# A nanobody on the strands and helix of a glutaredoxin

The binder covers a patch of a glutaredoxin from Georgenia where β-strands lie beside a helix, offering exposed backbone, hydrophobic side chains and charges of both signs. All structures and outcomes here come from computation, and no affinity is measured.

Target sequence: MSTSPARVTVVTAPGCPFYAGVVNTLDKLAERHDLTVIEVLAQTPEGMVLVDEFRPAMMPLVLVDGVYFSEGVLPAERLEQRLAETRSA

Starting nanobody: QVQLQESGGGLVQAGGSLRLSCAVSGISVRDAYMYWYRQAPGKQRELVAIILDSGTTIYADSAKGRFTISRDNTKNTVYLQMDNLKPEDTAVYYCNARINLRDYWGQGTQVTVSS

Predicted starting complex, target first:
């Protein structure tokens, strides 16, 4: 398996109160981990596909490497643990 | 520096086929959301197709059944196969990459479909 960056996807809606906190957490983690971030608005065609698949109860929906990770407040310590496990493999 | 370069456009008769290519440098197409848009004279730019980092494809209604988006991760290139072309498909076609909170655009390639 190649050592490509972890892919973090953030699905959000206009005016979501948790969005800024999620972005700030990802910015901090990007200083220490090799990751890429894709932001998706829920009402776009690509956003609707993700919402239909994962059916989050709240925004933002966060995926890591295409797999459900969290919704709402981003648990920074848990995400950092996940990123560290990927690098150790 | 991320660069996108489209090619493969041209003049084709209605019912014909073209394959557009978008050669990408500076990022891996595997890690981005990749889009094809088109813009006809006097009209707003419109979505044609999307391929997600997962490989999932999404098509605008105008493209379904006739166009296929794909990618070759080895060549770092995205394609748009256009079959059964119609005069209303005449437009400049643009490749777009979305990654790291940025949009990257190619210069566009002209597709002209004559009746």
């Amino acid at each position: 398996m190649s050592t490509s960056p972890a892919r973090v996807t953030v699905v959000t809606a206009p005016g979501c109160p948790f969005y800024a906190g999620v972005v700030n957490t990802l910015d901090k983690l990007a200083e220490r981990h090799d990751l890429t971030v894709i932001e998706v608005l829920a009402q776009t065609p690509e956003g609707m596909v993700l919402v239909d698949e994962f059916r989050p109860a709240m925004m933002p929906l966060v995926l890591v490497d295409g797999v459900y990770f969290s919704e709402g407040v981003l648990p920074a310590e848990r995400l950092e643990q996940r990123l560290a496990e990927t690098r150790s493999a | 520096q991320v660069q996108l370069q489209e090619s493969g456009g041209g003049l084709v008769q209605a019912g014909g086929s073209l394959r557009l290519s978008c050669a990408v440098s500076g990022i891996s197409v595997r890690d981005a959301y990749m889009y094809w848009y088109r813009q006809a004279p006097g009209k707003q730019r419109e979505l044609v197709a999307i391929i997600l980092d997962s490989g999932t494809t999404i098509y605008a209604d105008s493209a379904k059944g006739r166009f296929t988006i794909s990618r070759d991760n080895t060549k770092n290139t995205v394609y748009l196969q256009m079959d059964n072309l119609k005069p209303e498909d005449t437009a400049v076609y643009y490749c777009n990459a979305r990654i790291n909170l940025r949009d990257y655009w190619g210069q566009g390639t002209q597709v002209t479909v004559s009746s």

Residues are numbered sequentially along each chain, without an antibody numbering scheme. Each candidate carries edits to the binder and is compared with the reference, the best design so far.

## Around the target's Glu46 and Val37

Are Tyr35Glu and Ile58Phe together likely to hurt the interaction?

Result: Yes, they likely hurt it badly. In the reference, Tyr35 hydrogen-bonds to target Glu46, while Ile58 rests against target Pro45, Glu46 and Val49. The candidate cannot be placed reliably. Glutamate may repel Glu46 and phenylalanine may crowd the helix, but their effects cannot be separated.

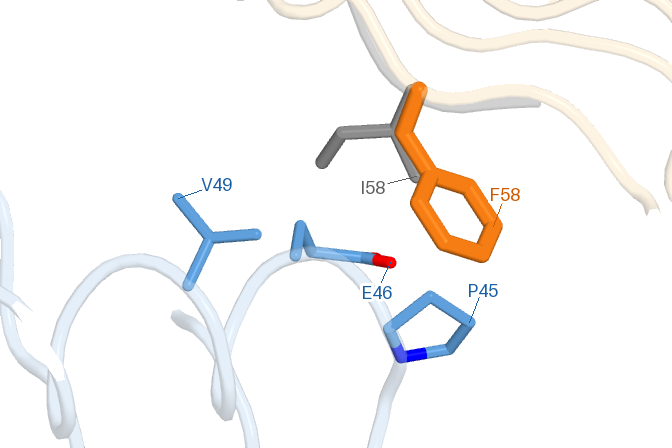
Ile58Phe, laid onto the earlier pose, has its old side chain in gray and its new one in orange, with target Pro45, Glu46 and Val49 in blue. These views use one predicted model apiece and draw its polar contacts as dashes; some don't hold up in repeat predictions, and the text doesn't count them.

With Arg30Gly, Arg98Tyr and Asn100His, is predicted binding stronger or weaker?

Result: Much weaker, with no dependable pose. Arg30 only grazes the target, but Arg98 forms a salt bridge with target Glu46, which tyrosine cannot replace. Asn100 hydrogen-bonds to the backbone of target Val37 through both its main chain and its side chain. Either site could account for the decline.

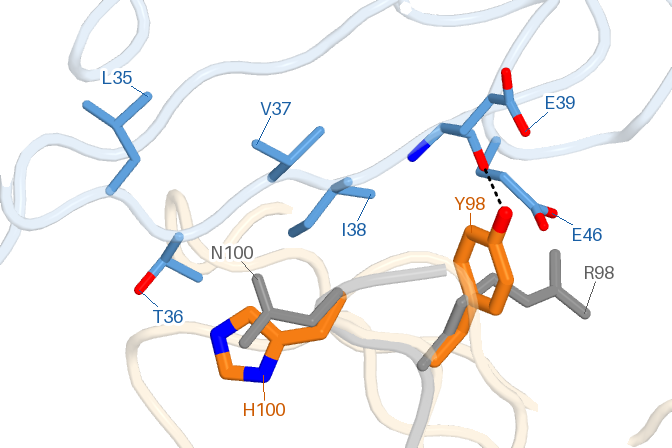
Asn100His and Arg98Tyr are shown with target Thr36, Val37 and Glu46.

Do Asp53Glu, Ile99Asn and Asn100Gln confer improved recognition of the target?

Result: No, predicted recognition worsens sharply, and the placement is uncertain. Asp53 pairs with target Arg7, and Ile99 and Asn100 lie against target Thr36. Two edits keep their chemistry but add a carbon, which may misalign short polar contacts. The third gives up a hydrophobic side chain.

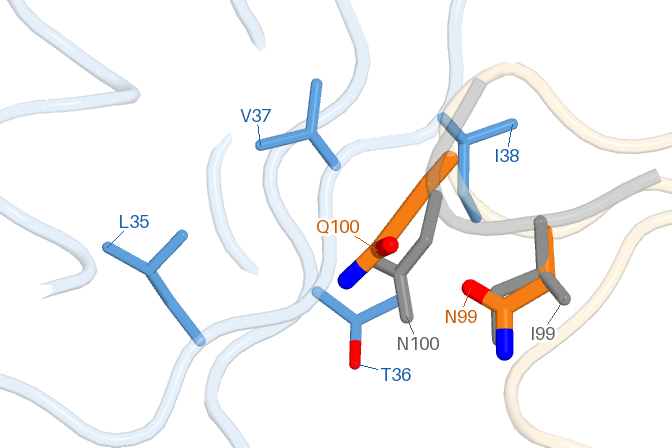
Asn100Gln and Ile99Asn appear beside target Thr36 and Val37.

Could you tell me whether Tyr33Phe, Thr57Leu and Arg98Lys are likely to hurt?

Result: No, they should help, and this candidate becomes the reference. Phe33 keeps tyrosine's contacts with target Ile38, Val40 and Glu46, so the hydroxyl seems dispensable. Lys98 preserves the salt bridge to Glu46 and also touches Ile38. Position 57 has no lasting contact before or after. The gain belongs to the three edits as a set.

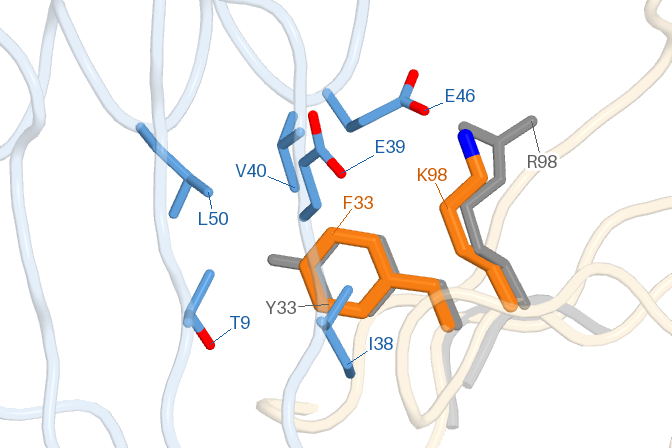
Tyr33Phe and Arg98Lys are shown with target Ile38, Val40 and Glu46.

Pick the word for the Ile99His candidate's predicted binding: stronger or weaker?

Result: Stronger, and His99 is carried forward. Both side chains lie against target Thr36. A compact polar ring may suit that threonine, though the contacts alone do not explain the gain.

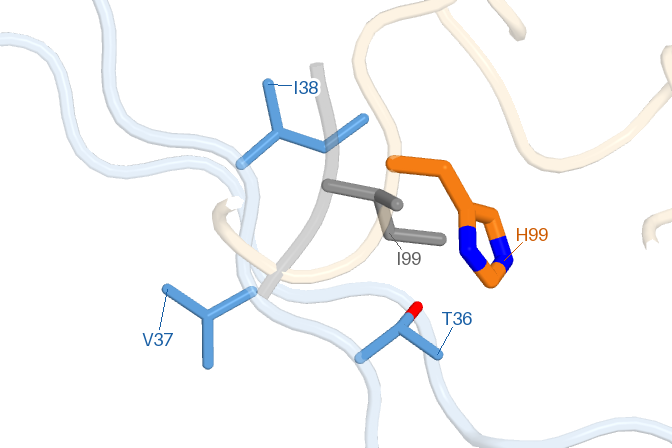
Ile99His appears beside target Thr36, Val37 and Ile38.

## The target's helix and neighbouring strand

Does Leu52Val improve recognition?

Result: No, predicted recognition is far poorer. Leu52 in CDR2 meets Leu50 on the target's helix, and with valine no reliable pose emerges. Valine is also hydrophobic, but it is shorter and branches closer to the backbone, so it probably cannot fill the same space.

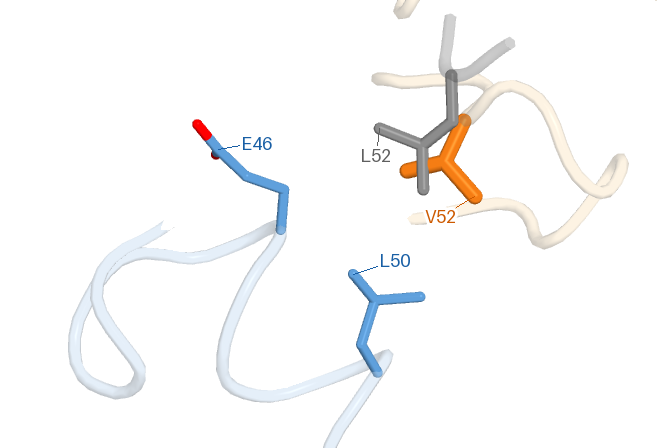
Leu52Val is shown with target Glu46 and Leu50.

Is Thr56Ser likely to hurt the interaction?

Result: Yes, it likely does. Thr56 just brushes target Val49, and serine, lacking the methyl group, makes no persistent contact. Even this marginal touch may be useful.

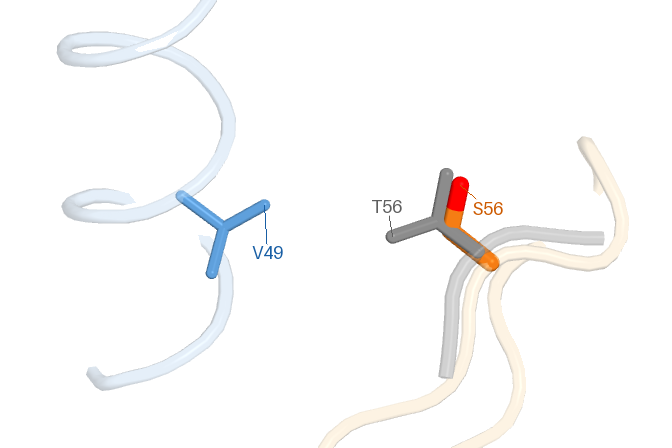
Thr56Ser appears near target Val49.

Is the His99Arg candidate expected to bind more strongly or more weakly?

Result: Much more weakly. Arginine still touches target Thr36, but its neighbours suffer. Lys98 loses its contact with target Ile38 and its salt bridge to Glu46. Leu101 loses a backbone hydrogen bond that it makes to target Val37 in the reference. The long, charged side chain seems to unsettle CDR3.

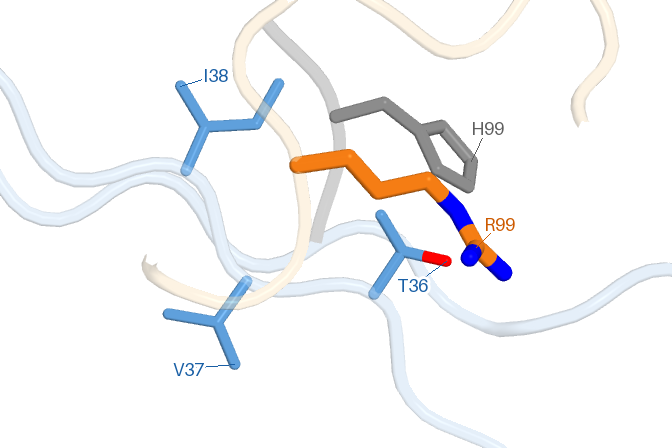
His99Arg is shown with target Thr36, Val37 and Ile38.

Does Phe33Leu confer better recognition?

Result: No, modelled recognition falls steeply. Phenylalanine spans target Ile38, Val40 and Glu46, whereas leucine reaches only Ile38. The binder's Asp53 gains a contact with Ile38 and Lys98 loses one. A broad ring appears necessary to bridge strand and helix.

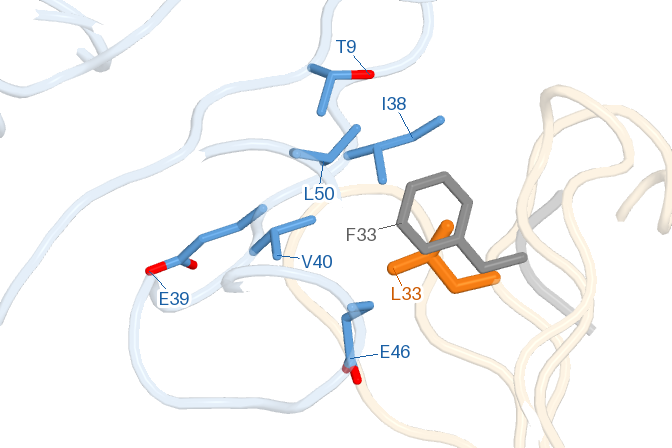
Phe33Leu appears with target Ile38, Val40 and Glu46.

Would Ile58His be likely to hurt?

Result: Yes, a large loss is predicted. Histidine retains the contacts with target Pro45 and Val49 but gives up Glu46. A flat, polar ring probably fits this largely nonpolar spot less well than branched isoleucine.

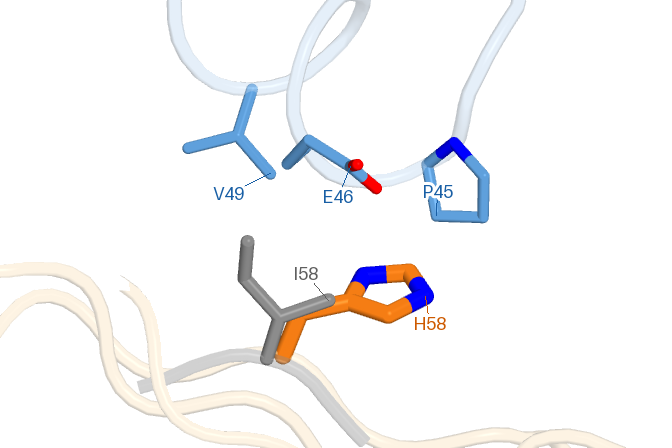
Ile58His is shown with target Pro45, Glu46 and Val49.

## The target's Arg7 and strand edge

With Asp31Val and Asn100Ile, is predicted binding stronger or weaker?

Result: Far weaker, and the candidate finds no convincing pose. Asp31 lies against target Arg7, and valine removes a complementary charge. Isoleucine cannot reproduce Asn100's side-chain hydrogen bond to target Val37. Either change may be responsible.

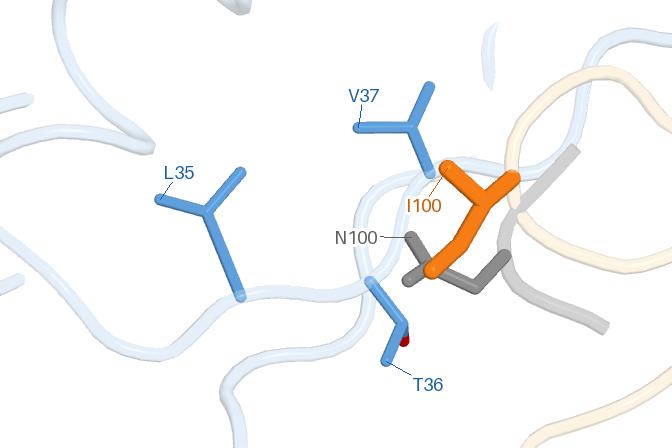
Asn100Ile appears with target Leu35, Thr36 and Val37.

Do Asp53Thr and Asn100Tyr improve recognition?

Result: No, predicted recognition drops greatly, leaving the pose unresolved. Threonine cannot form Asp53's salt bridge with target Arg7, and tyrosine is much bulkier than the asparagine beside target Val37. Every replacement of Asn100 so far fares badly, but always alongside other edits.

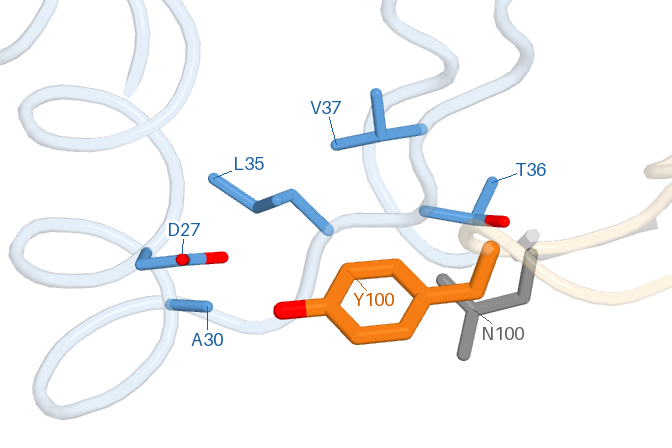
Asn100Tyr is shown with target Leu35, Thr36 and Val37.

## The target's acidic residues and the rim

Are Tyr35Arg, Ile50Arg and Leu101Arg likely to hurt the interaction?

Result: Yes, probably severely, and no trustworthy pose remains. The binder's Tyr35 and Ile50 contact target Glu46, and Leu101 contacts target Val37 and Glu39. Arginine might seem a natural partner for these acids, but three long cations near Lys98 may crowd and repel one another.

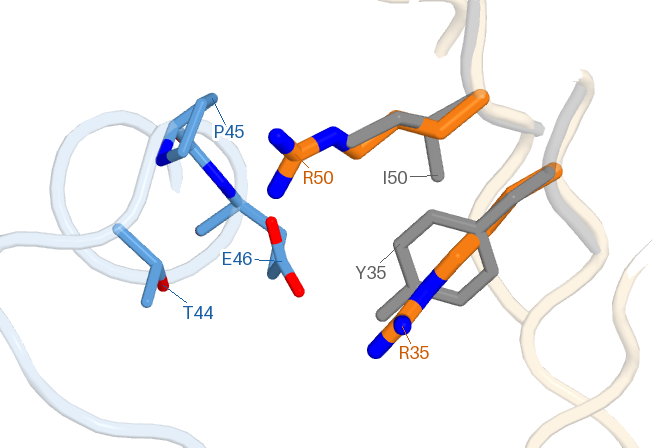
Ile50Arg and Tyr35Arg are laid onto the earlier pose beside target Thr44, Pro45 and Glu46.

Stronger or weaker: what is the prediction for Ile50Val?

Result: Weaker. Isoleucine sits firmly against target Glu46, while valine, one carbon smaller, hardly reaches it. Lys98 also loses its salt bridge, suggesting that Ile50 helps hold the glutamate in place.

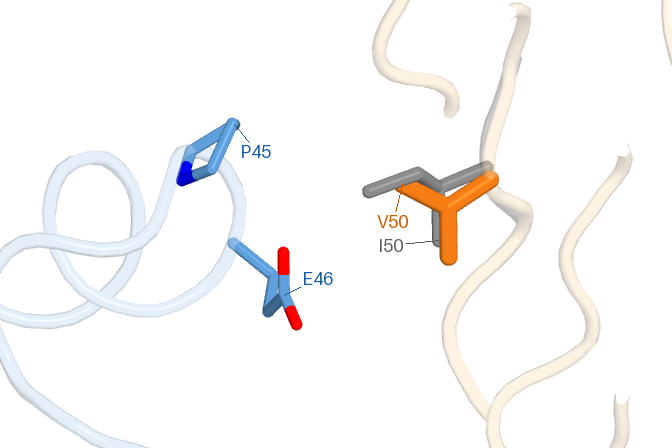
Ile50Val appears with target Pro45 and Glu46.

Does Leu101Phe confer improved recognition?

Result: No, computed recognition is much worse. The ring still touches target Val37 and Glu39, but the backbone hydrogen bond to Val37 disappears, as do Lys98's links to target Ile38 and Glu46. A new contact between Phe33 and target Leu50 does not compensate. The extra bulk probably shifts CDR3 along the strand edge.

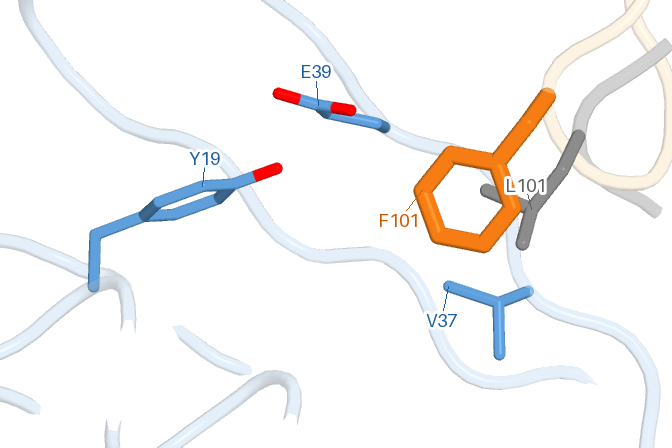
Leu101Phe is shown with target Tyr19, Val37 and Glu39.

Should Ser54Thr and Asp103Glu be expected to hurt?

Result: No, they should help, and both enter the reference. Ser54 has no regular partner, whereas Thr54 lightly touches target Arg7 and Gly66. Position 103 makes no stable contact in either form. Lys98 loses its contact with target Ile38, so that touch seems expendable. These small shifts do not clearly explain the gain or assign it to either edit.

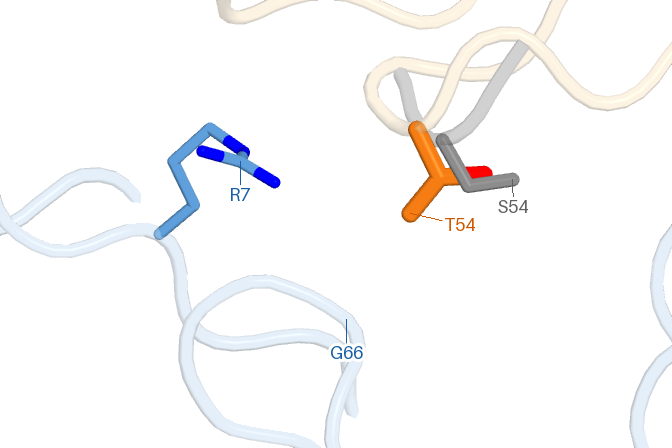
Ser54Thr appears beside target Arg7 and Gly66.

Is predicted binding stronger or weaker with Ile50Met?

Result: Much weaker. Methionine still contacts target Glu46, but His99 loses target Thr36. The contacts give no clear reason for this distant effect. Taken with the valine result, it suggests that both size and shape matter at binder position 50.

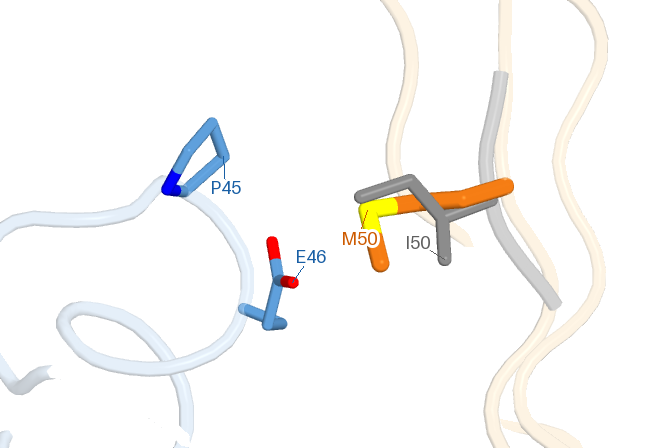
Ile50Met is shown with target Pro45 and Glu46.

## What this target wants

The best design carries Tyr33Phe, Ser54Thr, Thr57Leu, Arg98Lys, Ile99His and Asp103Glu. Its predicted interface is confident and far better than that of the starting design.

Final nanobody: QVQLQESGGGLVQAGGSLRLSCAVSGISVRDAFMYWYRQAPGKQRELVAIILDTGTLIYADSAKGRFTISRDNTKNTVYLQMDNLKPEDTAVYYCNAKHNLREYWGQGTQVTVSS

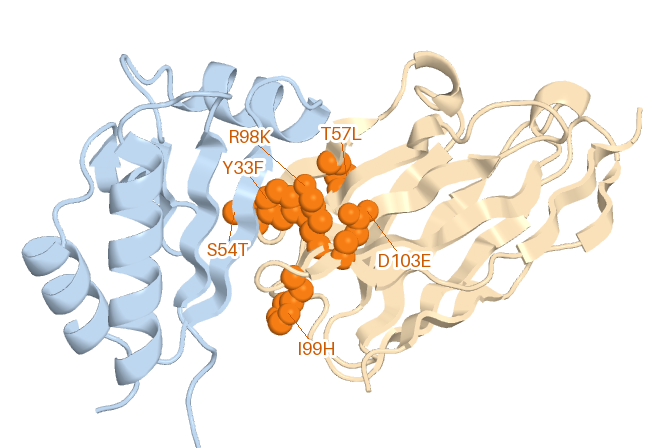
The final complex shows the target in pale blue and the binder in pale orange, with side chains that differ from the start as orange spheres.

At the target's helix, the predictions favor surrounding Glu46 with a cation at binder position 98, a hydrogen-bonding Tyr35 and a closely fitting Ile50. An aromatic ring at binder position 33 bridges to target Ile38 and Val40. The binder's Leu47, Leu52 and Ile58 cover the helix's hydrophobic side chains, with Thr56 at the margin.

At the strand edge, they favor His99 against target Thr36, followed by Asn100 and Leu101 pairing with the backbone of target Val37. The binder's Asp31 and Asp53 complement target Arg7. Support for these aspartates, Tyr35 and Asn100 is less direct, since none is edited alone.

The predictions disfavor smaller side chains at binder positions 33, 50, 52 and 56, methionine at 50, histidine at 58, arginine at 99 and phenylalanine at 101. They also disfavor crowding arginines around the target's acids.